# Mutating a nanobody against an HD domain-containing protein

The target is an HD domain-containing protein.

Target sequence: MCDNELIDEATGYITDLFRGNSDGHDLEHTLRVYRCAMAIASEEECDMEVVALASLLHDADDKKLFDTAENKNARFFLSSRVPDKCERIIEVINCVSYRSNKDSIPSTIEGKIVQDADRLDAIGAIGIARTFMYGGSHGRSIEDTREHFEEKLLLLKDKMNTAAAKKIASSRHEYLLSFLKELEVELS

Starting nanobody: QVQLQESGGGLVQAGGSLKLSCTASGLNIMGYEMGWFRQIARKKREFVASIFGGSIFINYLDSVKGRFIISRDDAKNTLYLQMNSLKPEDTAVYYCAARKPLFPTTKPEDYDYWGQGTQVTVSS

This is the structural model for those sequences.
Amino acid sequence: MCDNELIDEATGYITDLFRGNSDGHDLEHTLRVYRCAMAIASEEECDMEVVALASLLHDADDKKLFDTAENKNARFFLSSRVPDKCERIIEVINCVSYRSNKDSIPSTIEGKIVQDADRLDAIGAIGIARTFMYGGSHGRSIEDTREHFEEKLLLLKDKMNTAAAKKIASSRHEYLLSFLKELEVELS
Amino acid sequence: QVQLQESGGGLVQAGGSLKLSCTASGLNIMGYEMGWFRQIARKKREFVASIFGGSIFINYLDSVKGRFIISRDDAKNTLYLQMNSLKPEDTAVYYCAARKPLFPTTKPEDYDYWGQGTQVTVSS
Repeated sequence: MCDNELIDEATGYITDLFRGNSDGHDLEHTLRVYRCAMAIASEEECDMEVVALASLLHDADDKKLFDTAENKNARFFLSSRVPDKCERIIEVINCVSYRSNKDSIPSTIEGKIVQDADRLDAIGAIGIARTFMYGGSHGRSIEDTREHFEEKLLLLKDKMNTAAAKKIASSRHEYLLSFLKELEVELS
Repeated sequence: QVQLQESGGGLVQAGGSLKLSCTASGLNIMGYEMGWFRQIARKKREFVASIFGGSIFINYLDSVKGRFIISRDDAKNTLYLQMNSLKPEDTAVYYCAARKPLFPTTKPEDYDYWGQGTQVTVSS
């Protein structure tokens, strides 16, 4: 059972955790993933509390931001508040956030839902914006970034696990194709 | 088969309070953004408040901030609107609504399910 106070506590925790570690992009990403995951979960028979908490905490131990082991930040929140579900939630987080998400298929429906939500944030209008912001900060040219879309991001539509996510991905994929077509014209 | 059923409307004097309830069946409100809208005669439906998850996704119409409190009880699958310091301009039919929480919105056309409405009348 998921209640509003637990979600408020989790949101407050990740807000504090990300403070000073980024310009707000990690929190905004996390909240979009949470909204998307819950929308997908409403179409599935699943534990919505596991989905909610896993999506909110999925980047709590992101190695780009933190030097932690064994999901220390996520466990700090979970172990005293939902001890009976802590290991299930950690398993979902590890399936979604650990290193290579490329070909990994989560073993649980909750993992599938959160993975889909995380991948959906990489495509569509927000995915385009995020990709170019990352590219610019890392010296990647517009052309190199365009190739990244073609090599990796255009494949994500076909990697969705859930029916709801496939529907959302189809729309975002078409938008991305339209953008790339126009960009190709403008670059030639 | 989704049903949203409002209750708690009525007649109240200015400065008074009412608490509206909306019981859902056929969906689990925990996975939805739930909202209250109101319709004043001959106008389009106006956003009043919405809630999804915790307090970070609670939104209010500016004119009701501080007077109205949206809340929900997931165990009872019920949405609430506590309306305090009521004014005659709050007189309207109040509707409960639900949508998938993919993006924030206050537009009635983005809501998928609607209740039948409950009348709130604030006399001066």

All structures and outcomes here are computed predictions, with no experimental check.

## The loops around target Asp8, Arg35 and Ser42

The first mutant changes binder Ser55 to Gln and Pro101 to Leu (numbering is sequential along each chain). Ser55, in CDR2, hydrogen-bonds to target Asp8 through its backbone and side chain. Pro101, in CDR3, makes a backbone hydrogen bond to target Arg35 and rests against Ala39.

With these mutations, predicted binding appears greatly diminished, so the starting design remains the parent sequence. No reliable binding pose emerges, and either mutation could be responsible.

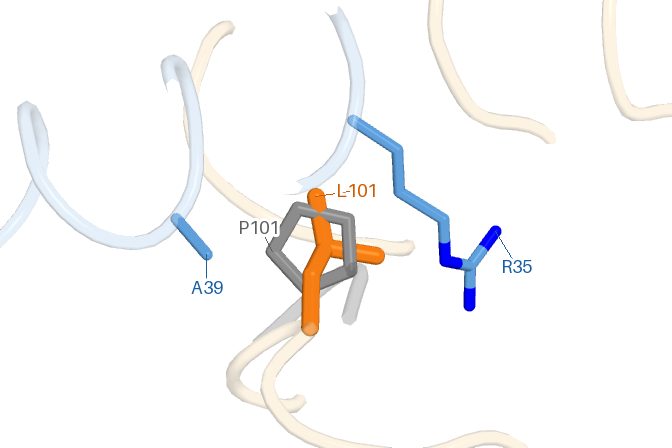
Pro101 to Leu beside target Arg35 and Ala39, with the old side chain gray, the new one orange and target residues blue. Only one of the repeated predictions is pictured each time, with dashes for its possible hydrogen bonds; the discussion ignores those that don't recur across predictions.

Binder Tyr32, in CDR1, lies against target Ser42. If we change Tyr32 to Asp, affinity is expected to decrease. The nanobody cannot be placed confidently, perhaps because a short carboxylate cannot replace the ring's packing surface.

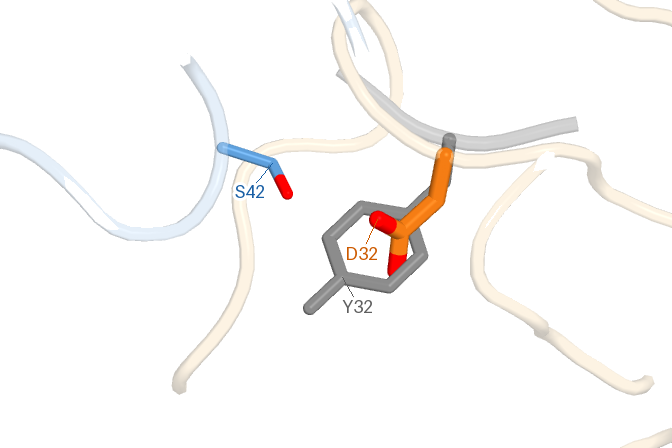
Tyr32 to Asp beside target Ser42.

The next mutant pairs Pro101 to Tyr with Phe103 to Glu, replacing binder residues whose backbones hydrogen-bond to target Arg35. Swapped into the parent sequence, the pair severely impairs predicted binding and leaves no dependable pose. Glutamate near arginine may look attractive, but backbone bonds depend on loop shape, which either mutation could disturb.

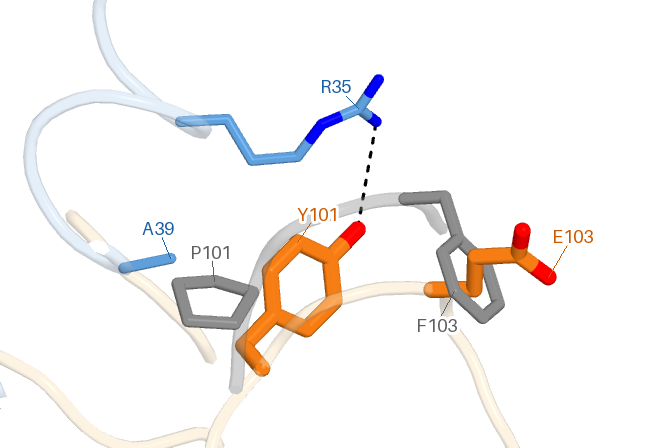
Pro101 to Tyr and Phe103 to Glu near target Arg35 and Ala39.

Binder Phe57 packs against target Leu31, Tyr34 and Arg35, and Pro101 also meets Arg35. After Phe57 to Tyr and Pro101 to Arg, modelled binding is far worse than the parent's. The pose is uncertain. Losing the proline and adding positive charge near target Arg35 is a plausible cause, though the tyrosine's effect cannot be separated out.

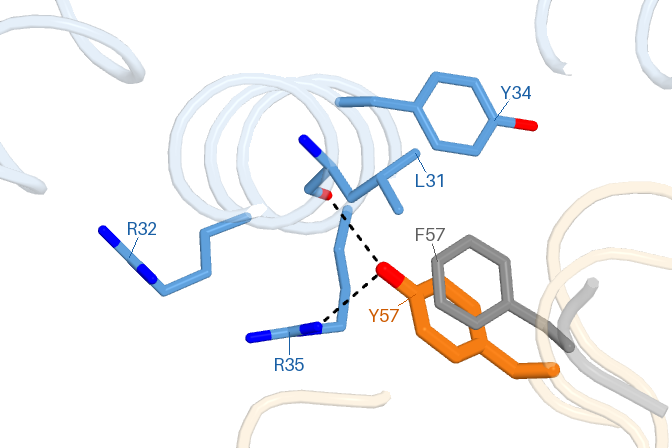
Phe57 to Tyr among target Leu31, Arg32, Tyr34 and Arg35.

Binder Ile51 only grazes target Asn4, as binder Pro104 does target Arg35. In the presence of Ile51 to Ser and Pro104 to Tyr, predicted binding appears diminished. Ser51 has no lasting target contact, Tyr104 still just brushes Arg35, and binder Pro101 gains packing against that arginine. These contacts do not explain the decline.

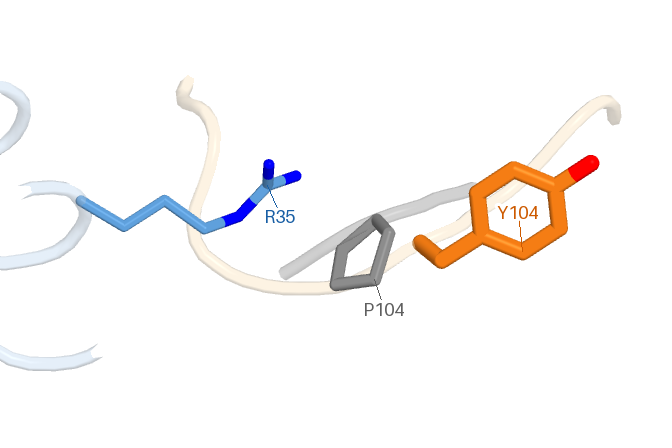
Pro104 to Tyr beside target Arg35.

## CDR2 and the target helix from Asp8 to Thr15

Binder Ile56 sits against target Thr11. With Ile56 to Trp, affinity is predicted to increase, and this mutant becomes the parent sequence.

Trp56 spreads across target Asp8, Thr11, Gly12 and Thr15 and hydrogen-bonds to the Asp8 backbone. Glycine and short threonines probably leave room for a broad indole to lie close to the helix, and its NH offers a donor that isoleucine's side chain lacks. Elsewhere, binder Pro101 gains packing on target Met38 and binder Pro104 on target Arg35, while binder Phe103 loses its backbone bond to that arginine.

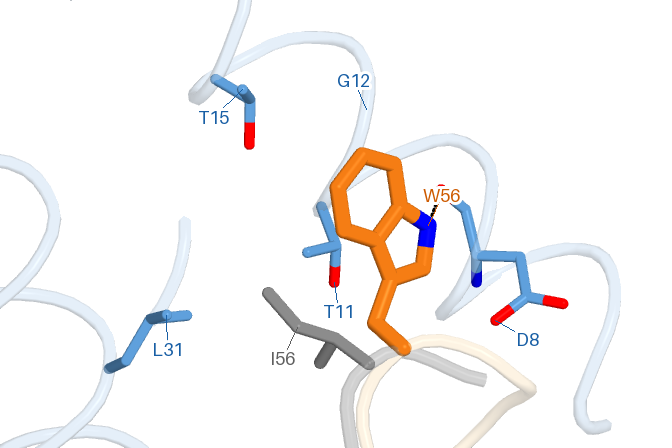
Ile56 to Trp with target Asp8, Thr11, Gly12, Thr15 and Leu31.

## The surface around target Tyr34 and Met38

Binder Phe52 covers target Tyr34, Arg35 and Met38, while neighbouring Gly53 skims target Asn4, Ile7 and Tyr34. Introduced into the parent sequence, Phe52 to Gln and Gly53 to Leu sharply impair computed binding. No convincing pose remains, which could reflect lost aromatic packing, crowding by the leucine, or both.

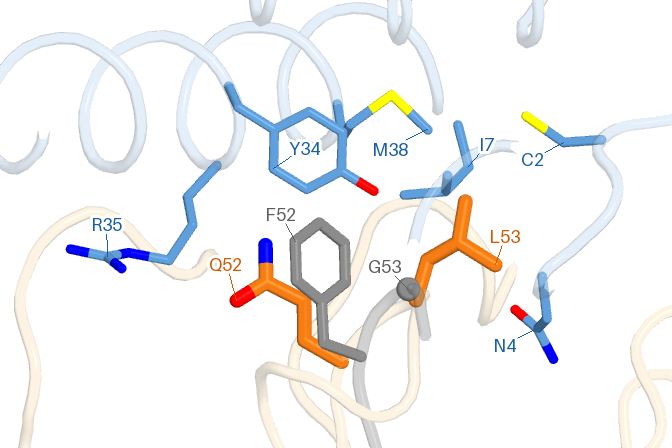
Phe52 to Gln and Gly53 to Leu near target Asn4, Ile7, Tyr34, Arg35 and Met38.

Pro101 to Leu now comes alone, replacing the proline that bonds to target Arg35 and contacts Met38 and Ala39. Predicted binding is far worse than the parent's, with no trustworthy pose. This mutation is therefore damaging by itself, possibly because proline's ring holds CDR3 in a shape that fits the helix.

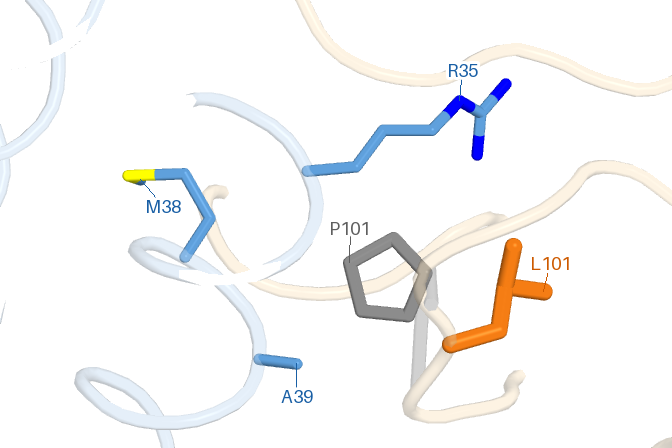
Pro101 to Leu laid onto the parent's pose, with target Arg35, Met38 and Ala39.

Binder Gly31 lightly touches target Met38, Ala39, Ser42 and Met48, adjoining the patch under binder Phe52. With Gly31 to Phe and Phe52 to Glu, modelled binding appears much weaker. The complex has no clear arrangement. The added ring may not fit, and glutamate is probably a poor substitute against target Tyr34 and Met38, even with Arg35 nearby.

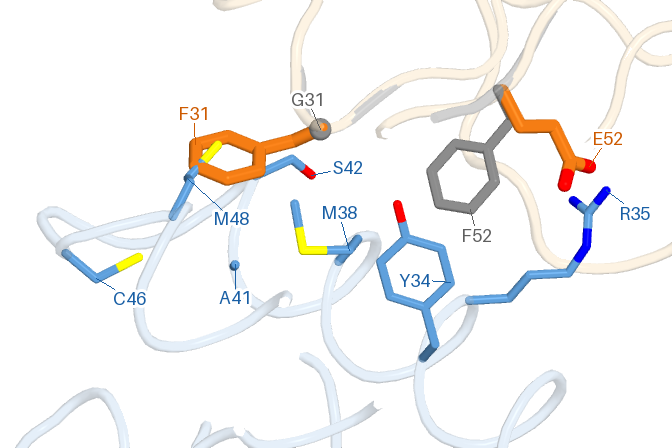
Gly31 to Phe and Phe52 to Glu laid onto the parent's pose, near target Tyr34, Arg35, Met38, Ser42 and Met48.

## CDR1, CDR2 and the target's N-terminal region

Gly53 to Ile puts a branched side chain where the binder just reaches target Asn4, Ile7 and Tyr34. Affinity is expected to fall steeply.

Ile53 does pack against Asn4 and Ile7. The backbones of binder Gly54 and Phe103 gain hydrogen bonds to target Asn4 and Arg35 respectively, and binder Trp56 reaches target Leu31. However, Trp56 loses its bond to the target Asp8 backbone, and binder Asn28 and Met30 lose their respective contacts with target Met48 and Glu49. The added bulk seems to shift the nanobody, so new contacts come at the expense of the wider fit.

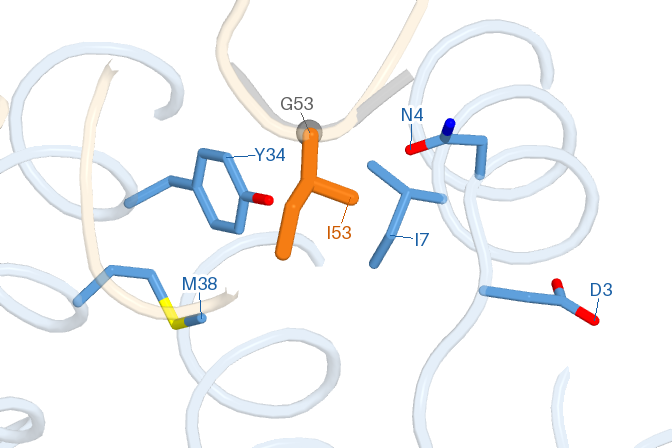
Gly53 to Ile among target Asp3, Asn4, Ile7, Tyr34 and Met38.

Tyr32 to Asn replaces the binder ring on target Ser42 with a neutral amide. Placed in the parent sequence, it impairs predicted binding. Asn32 hardly reaches Ser42, although binder Lys100 gains a hydrogen bond there. Binder Asn28, Met30 and Pro101 lose packing on target Met48, Glu49 and Met38 respectively. Since Asp and Asn both fare worse, the missing ring is a likelier explanation than charge.

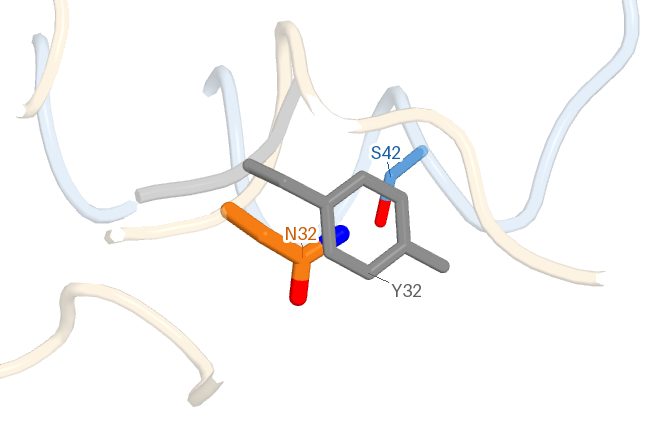
Tyr32 to Asn beside target Ser42.

Binder Gly54 makes glancing contact with target Asn4, Ile7 and Asp8. After Gly54 to Tyr, computed binding is far poorer than the parent's, and the pose is unresolved. This part of CDR2 may need glycine's small size or its unusual backbone angles.

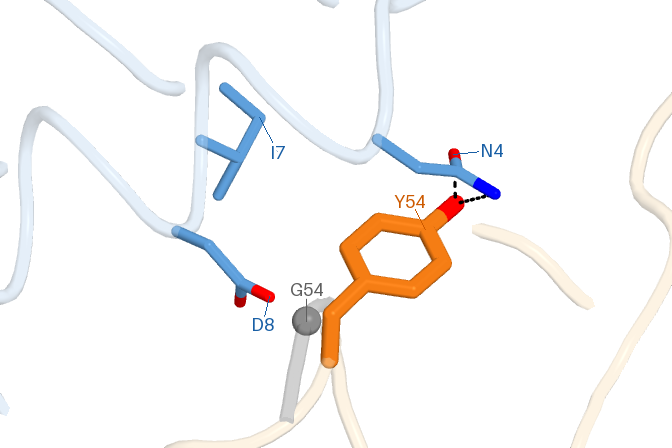
Gly54 to Tyr near target Asn4, Ile7 and Asp8.

Ser55 to Asp alters the binder residue that hydrogen-bonds to target Asp8. In its presence, predicted binding appears greatly reduced, without a credible pose. The likely reason is that a hydroxyl donor becomes a negative charge facing another carboxylate.

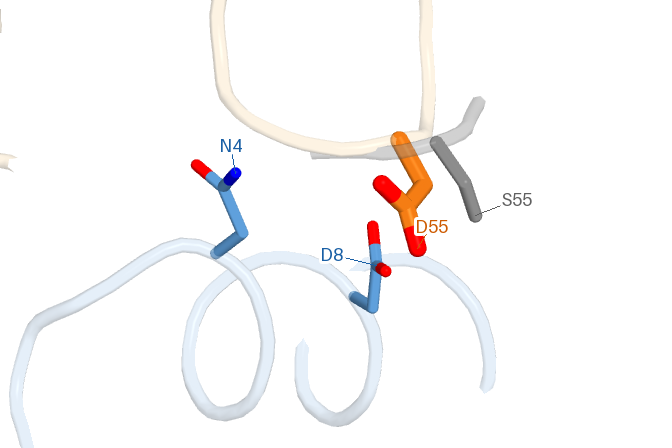
Ser55 to Asp laid onto the parent's pose, with target Asn4 and Asp8.

## Around target Arg35, Asn4 and Met48

Pro101 to Asp puts an acid at the binder position touching target Arg35, Met38 and Ala39. Affinity is predicted to drop sharply, and no reliable complex is found. Any attraction to the arginine apparently cannot make up for proline's shape and rigidity, consistent with the Leu, Tyr and Arg mutants.

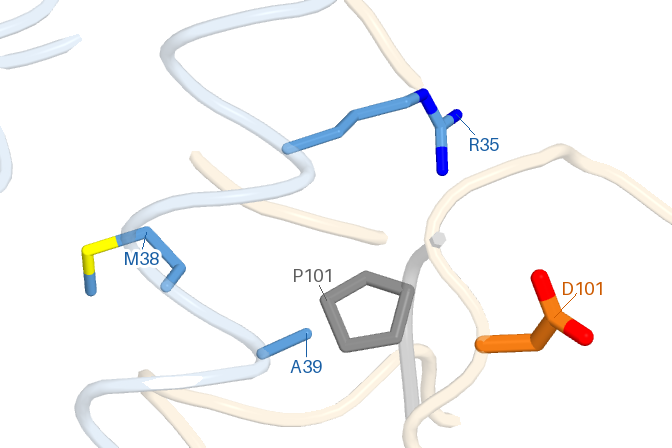
Pro101 to Asp laid onto the parent's pose, with target Arg35, Met38 and Ala39.

Gly53 to Leu comes alone this time, where the binder brushes target Asn4, Ile7 and Tyr34. Swapped into the parent sequence, it badly impairs modelled binding. The placement is uncertain even with binder Phe52 intact, suggesting, as isoleucine does, that there is little room here.

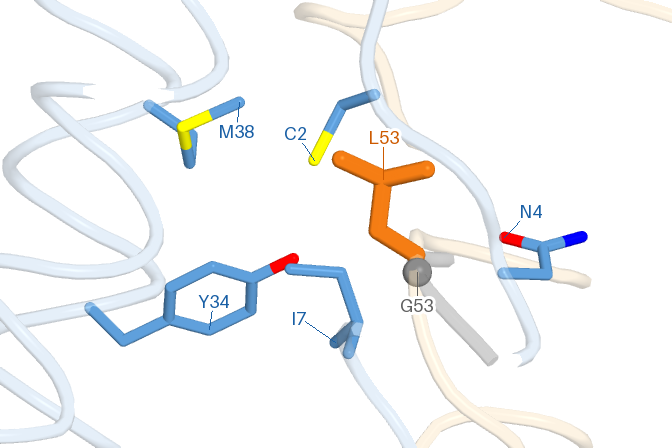
Gly53 to Leu among target Cys2, Asn4, Ile7, Tyr34 and Met38.

Binder Met30 nestles against target Met38, Met48 and Glu49, and binder Pro104 leans on target Arg35. After Met30 to Ala and Pro104 to Gly, predicted binding is far below the parent's, with no settled pose. Lost hydrophobic contact and a floppier CDR3 are both plausible causes.

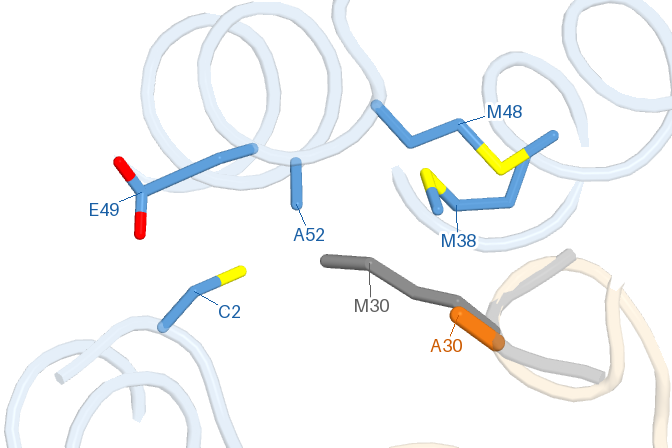
Met30 to Ala laid onto the parent's pose, with target Cys2, Met38, Met48, Glu49 and Ala52.

Binder Ile58 has no consistent target contact, while binder Arg99 lies near the similarly charged target Arg35. With Ile58 to Thr and Arg99 to Gln, predicted binding appears enhanced, and both mutations join the parent sequence.

Neither new residue steadily touches the target. Binder framework residue Arg72 gains packing on target Asn4, while binder Met30, Lys100 and Pro101 lose packing on target Glu49, Glu43 and Met38 respectively. Relief of charge repulsion is a reasonable explanation, but neither mutation is tried alone, so Thr58 may contribute.

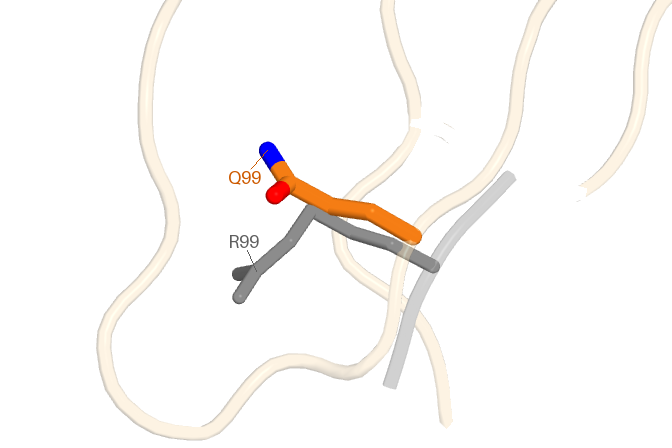
Arg99 to Gln, with no target residue close enough to be drawn.

## What the target surface asks of a binder

The best design carries Ile56 to Trp, Ile58 to Thr and Arg99 to Gln. It is predicted to bind far better than the starting nanobody, with a confidently modelled interface.

Final sequence: QVQLQESGGGLVQAGGSLKLSCTASGLNIMGYEMGWFRQIARKKREFVASIFGGSWFTNYLDSVKGRFIISRDDAKNTLYLQMNSLKPEDTAVYYCAAQKPLFPTTKPEDYDYWGQGTQVTVSS

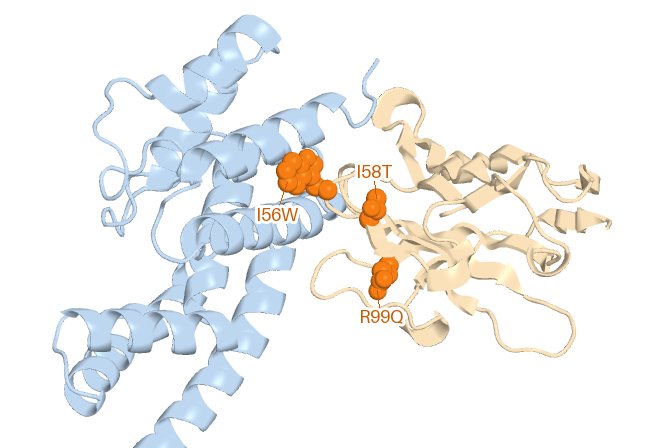
The final complex, with the target pale blue, the binder pale orange and the mutated side chains Trp56, Thr58 and Gln99 as orange spheres.

In CDR2, the predictions favor tryptophan at binder position 56, lying along the target helix from Asp8 to Thr15, and a small donor, Ser55, facing target Asp8. They also favor glycine at binder positions 53 and 54, where faint contact does not seem to mean spare room.

Along the target helix from Leu31 to Glu43, they favor keeping the binder's rigid Pro101 and aromatic Tyr32. Binder Phe52, Phe57 and Met30 supply hydrophobic packing, though each is mutated only alongside another residue. Binder Glu33 and Lys100 form salt bridges with target Arg35 and Glu43 respectively, but their importance is untested.

The predictions argue against bulk at binder positions 53 and 54, an acid at 55, short polar residues at 32 and replacing Pro101. More tentatively, they favor a neutral residue at binder position 99, together with Thr58, over a positive charge near target Arg35.